Substitutions in a minibinder against CoA-binding protein

The target is CoA-binding protein.

Target sequence: MPTIAVVGAGPDRRKFSNKCVRAYLAAGWTVFPVHPTAETVEGIAVSKTIADIPVGKLDRVSVYLPPAVGVKAVEDLTVKPVGEVWLNPGADGPEVVAKAKELGLNVVQGCSIVDIGYSPAQFPEE

Starting binder sequence: SEEERRARDAAVFLNMAGAFEGDPKAYVAEMKAFLEILGVTDKTPEDVYELLRADFEAQHRKYVQ

Predicted structure:
Amino acid sequence: MPTIAVVGAGPDRRKFSNKCVRAYLAAGWTVFPVHPTAETVEGIAVSKTIADIPVGKLDRVSVYLPPAVGVKAVEDLTVKPVGEVWLNPGADGPEVVAKAKELGLNVVQGCSIVDIGYSPAQFPEE
Amino acid sequence: SEEERRARDAAVFLNMAGAFEGDPKAYVAEMKAFLEILGVTDKTPEDVYELLRADFEAQHRKYVQ
Repeated sequence: MPTIAVVGAGPDRRKFSNKCVRAYLAAGWTVFPVHPTAETVEGIAVSKTIADIPVGKLDRVSVYLPPAVGVKAVEDLTVKPVGEVWLNPGADGPEVVAKAKELGLNVVQGCSIVDIGYSPAQFPEE
Repeated sequence: SEEERRARDAAVFLNMAGAFEGDPKAYVAEMKAFLEILGVTDKTPEDVYELLRADFEAQHRKYVQ
């Protein structure tokens, strides 16, 4: 079963990050929401950091953070093996892309929901 | 098209920063927690919002104040 961390995913169903959690659940992935204060997201126990995630590697990491914050967040992605790092629209500032590439991460700029065949519009906000 | 790109960019901005404009206390609390856990010491939640807004306004002046 492929694994994904969704960085910035909280309980607010209006957010693209929450829709990403639901999209990857629907696609049969094991999903790890990462958020500093949420306890559960869509029935999943939340990890505060990538290091706290209880698997040894991640096939994907999807990032939904503003670039000013995301530039530091990508440094945490080096603590365990990760496949692709998806920088979603709004999170893919040039400074974030540059930092992630400098760290040797496999960066993809794009919507990780669309990549697996879903649309954010398919996911209710209630 | 340029109109489609602008609509997508507006939706992204509102999704990332819209809570600040609708519920500033909730945005500030959440962004402060992100800044603290990531060790970002040179920016406040308001700084992060203003950077997002400035970038969005530079690209989409006709659709923001």

All structures and changes in binding described here are predictions, not measurements.

1. What does V12H+N15I+E30L do to the starting binder, our first working design? Binder Val12 rests on target Pro89, Asn15 hydrogen-bonds to the target backbone at Arg14 and Phe16, and Glu30 pairs with target Lys15 and His35. Result: The design is far less likely to bind, by the model, and has no reliable pose. Losing polar groups may contribute, but no single substitution can be blamed.

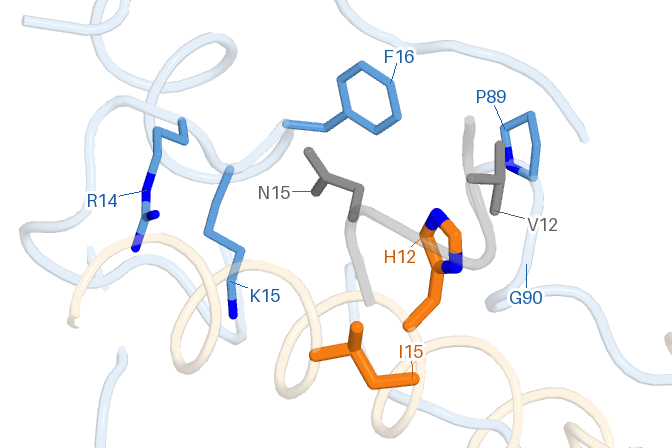
N15I and V12H overlaid on the earlier pose near target Arg14, Phe16 and Pro89, with old side chains gray, new ones orange and target residues blue. These views use one predicted model apiece and draw its polar contacts as dashes; the text follows the consensus of the predictions, so the two can differ.

2. How does V12W+M16W+L38K fare? Binder Val12 touches target Pro89, Met16 lies against target Leu65, Gly90 and Ala91, and Leu38 meets target Lys72 and Ala73. Result: The set is predicted to be strongly deleterious, and the binder's placement is uncertain. The tryptophans may crowd the target's loops, and the new lysine may repel target Lys72.

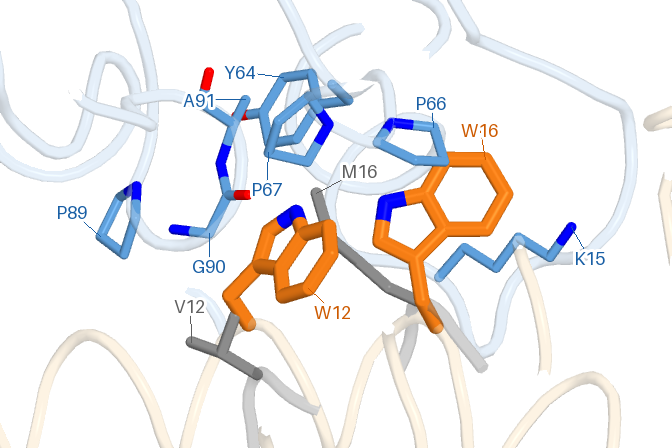
M16W and V12W near target Tyr64, Pro89, Gly90 and Ala91.

3. What follows from N15S alone? Asn15, in the binder's first helix, bonds to the backbone of target Arg14 and Phe16 and leans on Lys15 and Phe16. Result: The substitution is predicted to be neutral and is not kept. Ser15 retains only the contact with target Phe16, suggesting that those hydrogen bonds add little net benefit.

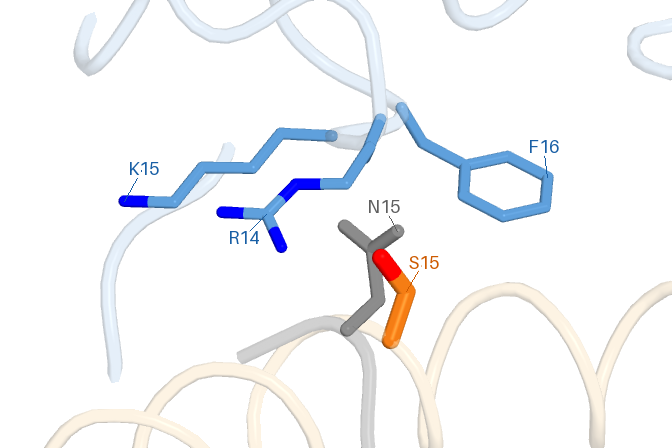
N15S beside target Arg14, Lys15 and Phe16.

4. What about A33V+F34L+L38A, all in the second helix? Binder Ala33 touches target Pro36, Phe34 sits among target Gly8, His35, Pro36 and Leu65, and Leu38 meets target Lys72 and Ala73. Result: By the model, binding is much less likely. No dependable pose emerges, though shrinking two large nonpolar side chains plausibly leaves this surface poorly filled.

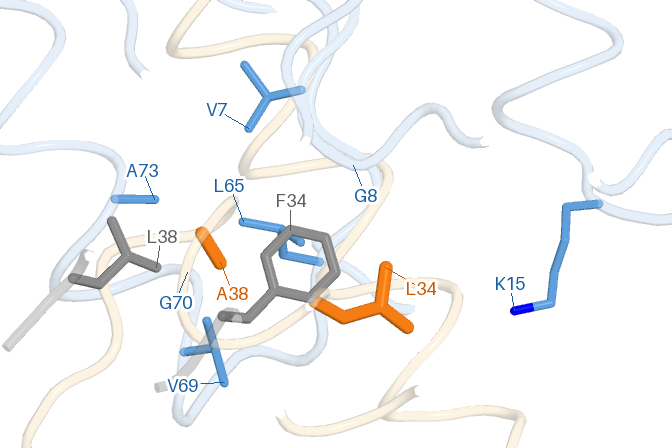
F34L and L38A overlaid on the earlier pose, with target Gly8, Leu65, Val69 and Ala73.

5. How does N15D+E30V+F34K compare? Binder Asn15 bonds to the target backbone, Glu30 forms a salt bridge with target Lys15, and Phe34 lies against target Pro36 and Leu65. Result: The design is much less likely to bind, by the model, which cannot settle on a pose. One possible cost is placing a charged lysine where a nonpolar ring sat.

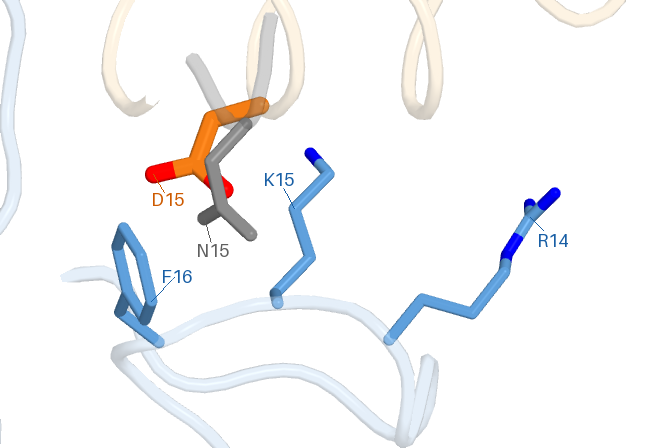
N15D overlaid on the earlier pose beside target Arg14, Lys15 and Phe16.

6. What is the effect of M31Q+F34L+Q59E? Binder Met31 touches target Pro66, Phe34 occupies the patch around target His35 and Leu65, and Gln59 has no regular partner. Result: A strongly deleterious effect is predicted, with no trustworthy pose. Removal of the Phe34 ring is again a suspect, although it is not tested alone.

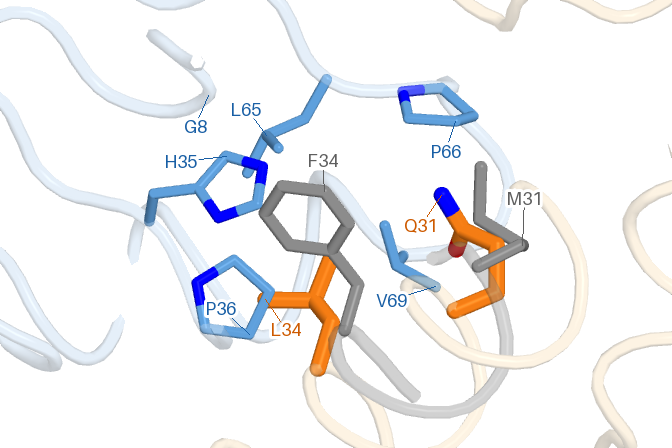
F34L and M31Q with target His35, Pro36, Leu65 and Pro66.

7. What happens with V40Y+V48M+L52Y? Val40, in a binder loop, touches target Lys72. In the binder's third helix, Val48 and Leu52 meet target Pro66, and Val48 also reaches target Val69. Result: Binding becomes far less likely, by the model. The pose is unresolved, but all three side chains grow and may no longer fit.

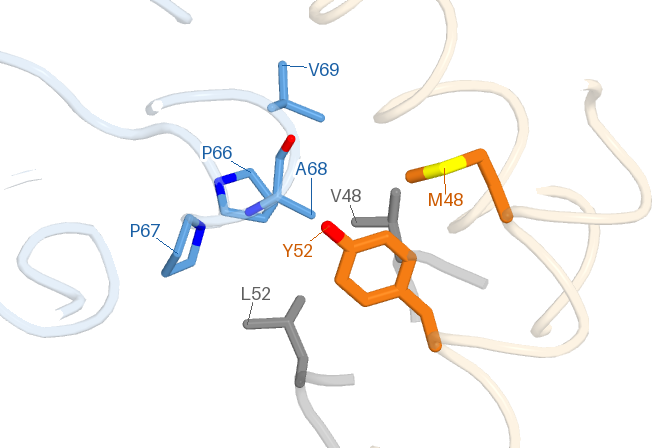
L52Y and V48M overlaid on the earlier pose near target Pro66, Ala68 and Val69.

8. Where does V12N+M31Q+V48I lead? Binder Val12 contacts target Pro89, Met31 contacts target Pro66, and Val48 spans target Pro66 and Val69. Result: The combination is predicted to be neutral, and the working design stays unchanged. The binder shifts, Asn12 and Ile48 lack steady partners, and Asn15 loses its hydrogen bonds. Gln31 touches target Pro66 and Val69, and new contacts from binder Phe34, Leu38 and Leu51 may compensate. Tolerance of M31Q here adds to the suspicion on F34L in design 6.

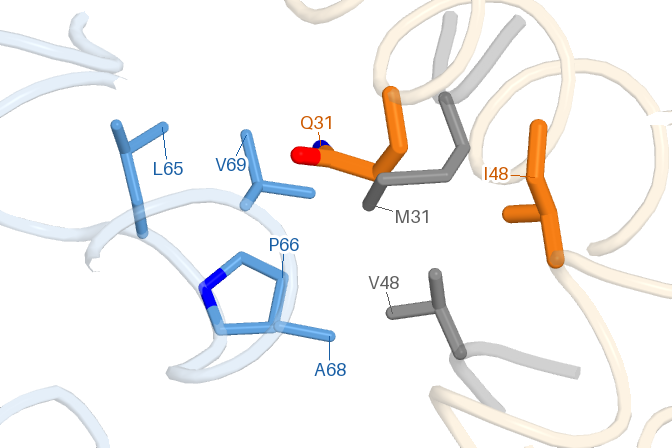
M31Q and V48I near target Pro66, Ala68 and Val69.

9. What does L35F+K43N+L52A bring? These binder positions touch target Val69, Ala68 and Pro66, respectively. Result: The set is predicted to be severely deleterious and yields no reliable pose. Adding bulk at one point while removing it at others may spoil the fit around the start of this target helix.

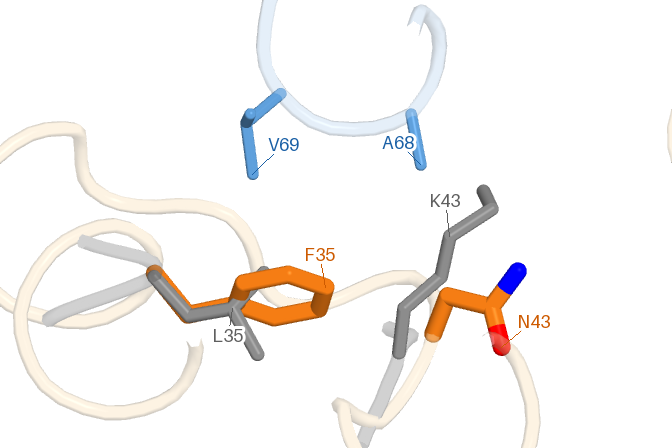
L35F and K43N beside target Ala68 and Val69.

10. How does N15L fare? Binder Asn15 offers its amide to the backbone of target Arg14 and Phe16. Result: The design is less likely to bind, by the model. Leu15 makes no lasting contact, and binder Met16 loses target Ala91. Since serine gives up the same hydrogen bonds without penalty, leucine's nonpolar bulk is the likelier problem.

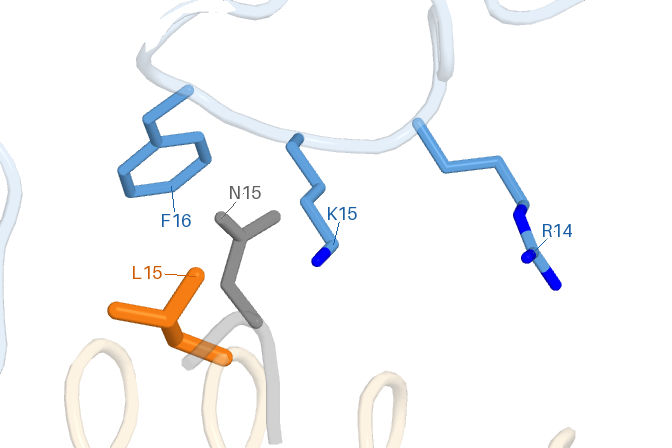
N15L beside target Arg14, Lys15 and Phe16.

11. And N15M, which puts a flexible chain in place of the same backbone-bonding amide? Result: This too is predicted to be deleterious. Met15 only grazes target Phe16, while binder Val12 and Met16 lose target Pro89 and Ala91, respectively. A larger hydrophobic residue again seems ill suited to this polar site.

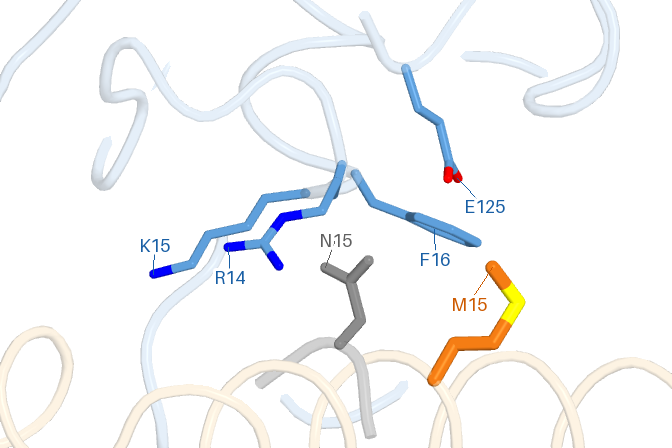
N15M with target Arg14, Lys15, Phe16 and Glu125.

12. What comes of F34V+L38I+V40S? Binder Phe34 lies among target Gly8, His35, Pro36 and Leu65, while binder Leu38 and Val40 both touch target Lys72. Result: By the model, the design is far less likely to bind, and its pose is uncertain. Valine probably cannot fill the ring's space, and beta-branched residues generally suit helices less well.

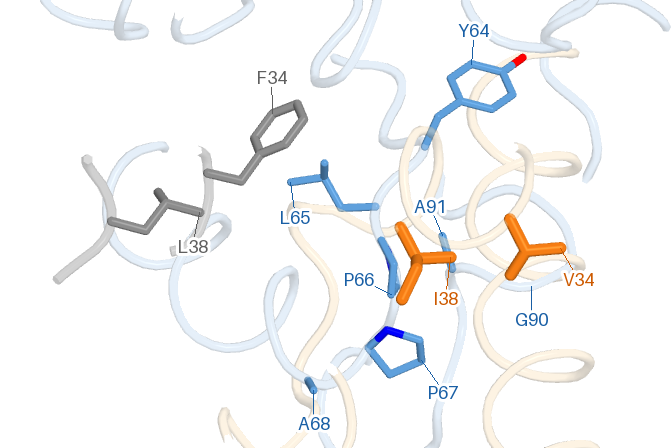
F34V and L38I overlaid on the earlier pose, with target Tyr64, Leu65 and Pro66.

13. What is the effect of R8E+V12H+K62R? Binder Val12 touches target Pro89, whereas binder Arg8 and Lys62 have no regular partners. Result: The set is predicted to be beneficial and gives the new working design. His12 reaches target Phe16, Pro89 and Cys111, Glu8 brushes target Val114, and Arg62 stays free. Binder Asp9, Ala11 and Phe13 gain contacts, although Leu52 loses target Pro66. The histidine ring's wider reach is a plausible cause, but it is not isolated. V12H also appears in design 1, so the accompanying substitutions matter.

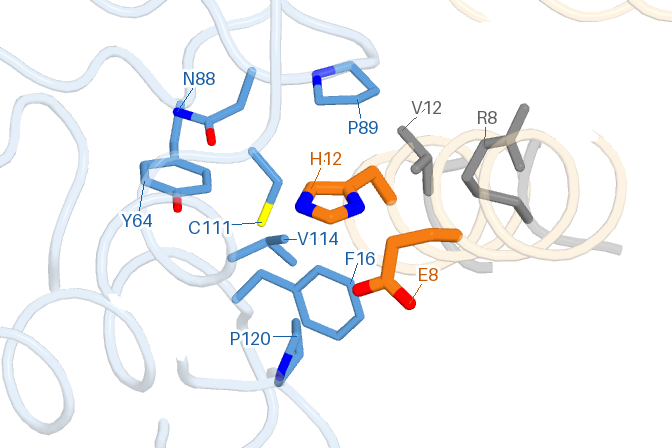
V12H and R8E with target Phe16, Pro89, Cys111 and Val114.

14. How does A19F+K25E+P45D compare? Binder Ala19 lightly touches target Lys15, and binder Lys25 and Pro45 make no steady contact. Result: The design is more likely to bind, by the model, and becomes the working design. None of the new side chains holds a target contact. Binder Met31, Phe34 and Leu38 gain target Leu65, Val69 and Asp76, respectively, while Ala11, Met16 and Ile37 in the binder lose contacts. This exchange does not clearly explain the gain.

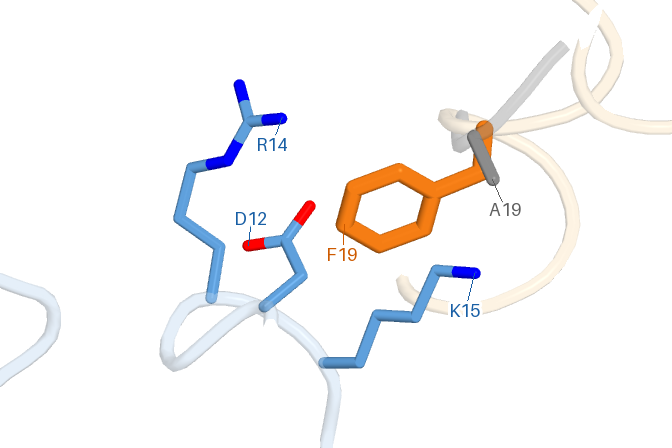
A19F near target Asp12, Arg14 and Lys15.

15. What happens with F13N? In the working design, Phe13 of the first helix lies against target Gly90. Result: The substitution is predicted to be deleterious. Asn13 hydrogen-bonds to the backbone of target Pro89, but binder His12 loses target Pro89 and Cys111, and binder Asn15 loses its bond to target Arg14. The new bond apparently cannot repay the disturbed packing along the helix.

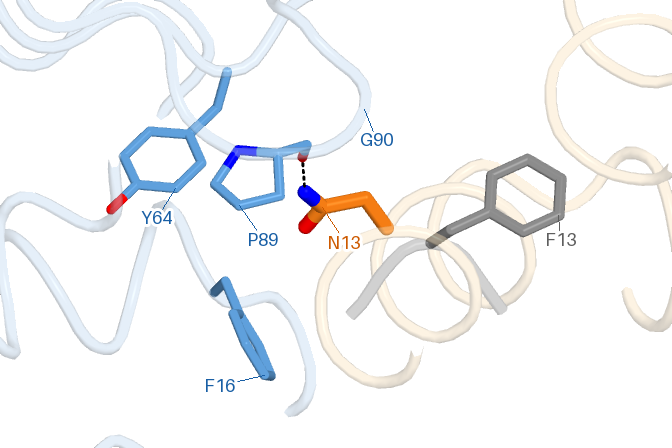
F13N, with the old binder overlaid on the new pose, near target Phe16, Pro89 and Gly90.

16. What about F19V+F34L+L35V? Binder Phe19 has no steady partner, Phe34 touches target Gly8, His35, Pro36, Leu65 and Val69, and binder Leu35 also meets that valine. Result: Binding is much less likely, by the model. Leu34 reaches only target Leu65 and Pro66, neither new valine holds a contact, and binder Glu30 separates from target His35. This suggests that the Phe34 ring helps hold the second helix against the target's His35 loop.

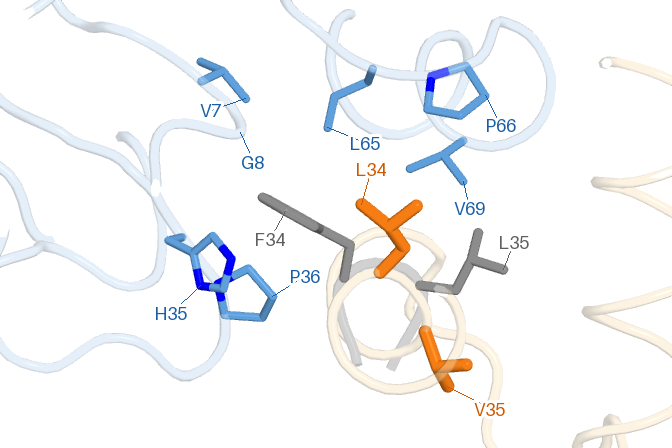
F34L and L35V with target His35, Pro36, Leu65, Pro66 and Val69.

17. What does E30N do alone? Glu30, in the binder's second helix, rests against target His35 and hydrogen-bonds to it. Result: A deleterious effect is predicted. Asn30 only skims target His35, Pro36 and Thr37. The shorter, uncharged side chain probably cannot reproduce glutamate's interaction with the histidine.

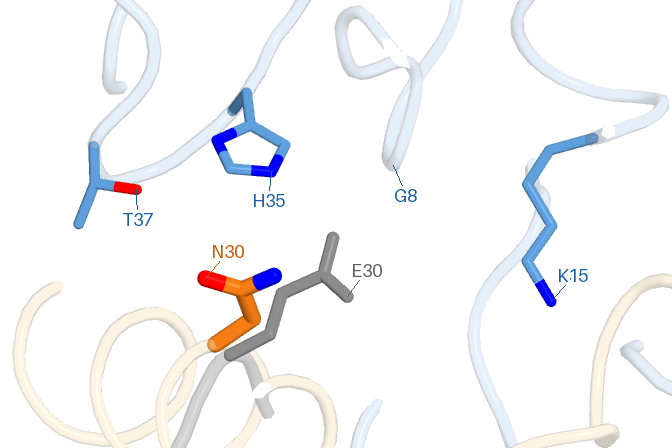
E30N near target Lys15, His35 and Thr37.

18. What follows from G22A? Gly22 sits in the binder's first helix without a regular target contact. Result: The substitution is predicted to be beneficial and joins the working design. Ala22 has no target partner either, but binder Gln59 now hydrogen-bonds to target Asp92, and binder Tyr63 lies against that aspartate. Binder Asn15 and Met16 lose their contacts with target Lys15 and Leu65, respectively. Alanine favors helices more than glycine does, so the benefit may come indirectly from a steadier fold.

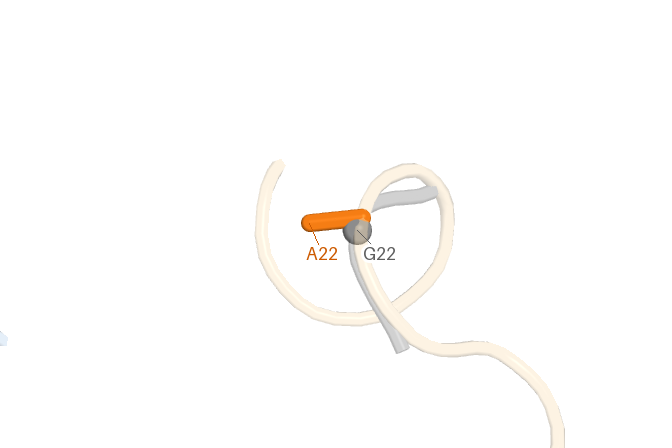
G22A, with no target residue near enough to be drawn.

19. How does N15Y+F19Y+L35Q fare? Binder Asn15 bonds to the target backbone, Phe19 now rests on target Arg14 and Lys15, and binder Leu35 touches target Val69. Result: The design is far less likely to bind, by the model, and is not kept. Tyr15 hydrogen-bonds to target Glu125, Tyr19 bonds to the backbone of target Phe16, and Gln35 still meets target Val69. However, binder His12 loses target Tyr64, and binder Phe34 loses target Val69. Bulk at position 15 and polarity at position 35 may outweigh the new bonds.

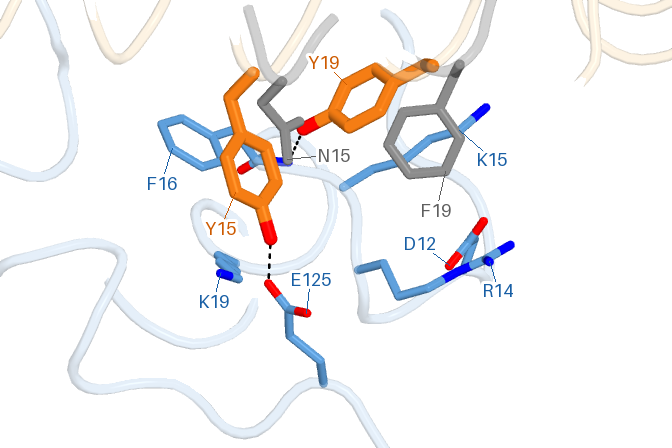
N15Y and F19Y with target Arg14, Lys15, Phe16 and Glu125.

The best overall is design 18, which carries R8E+V12H+A19F+G22A+K25E+P45D+K62R. By the model, it is far more likely to bind than the starting binder, and its interface is predicted with confidence.

Final binder sequence: SEEERRAEDAAHFLNMAGFFEADPEAYVAEMKAFLEILGVTDKTDEDVYELLRADFEAQHRRYVQ

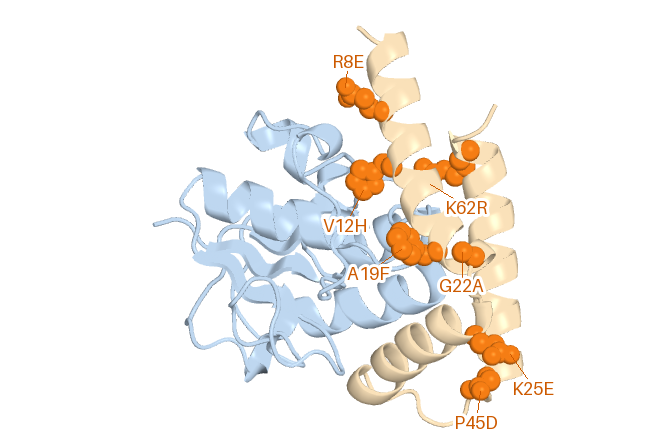
The whole final complex, with the target pale blue, the binder pale orange and side chains that differ from the start as orange spheres.

The predictions favor a binder whose second helix presents a closely fitted nonpolar face. Phe34 lies at its center, against target Gly8, His35, Pro36, Leu65 and Val69, while binder Met31, Leu35 and Leu38 follow the target from Leu65 to Asp76. Every design that replaces Phe34 fares far worse in the model, though always with other substitutions present. Beside this face, glutamate is preferred to asparagine at position 30, where it can reach target His35 and Lys15.

In the first helix, the predictions favor a small polar residue, asparagine or serine, at position 15, phenylalanine over asparagine at 13, and alanine over glycine at 22. Binder His12, between target Phe16 and Pro89, and binder Phe19, against target Arg14 and Lys15, are supported only as parts of combinations. In the third helix, Asp55 bonds to the backbone of target Ala68, and binder Gln59, Arg62 and Tyr63 offer hydrogen bonds to target Asp92, although none is tested alone.

The predictions argue against larger hydrophobic residues at binder position 15 and, less directly, against shrinking or charging Phe34 and Leu38 or adding several bulky side chains around target Pro66 and Gly90. They also disfavor trading established packing for new hydrogen bonds.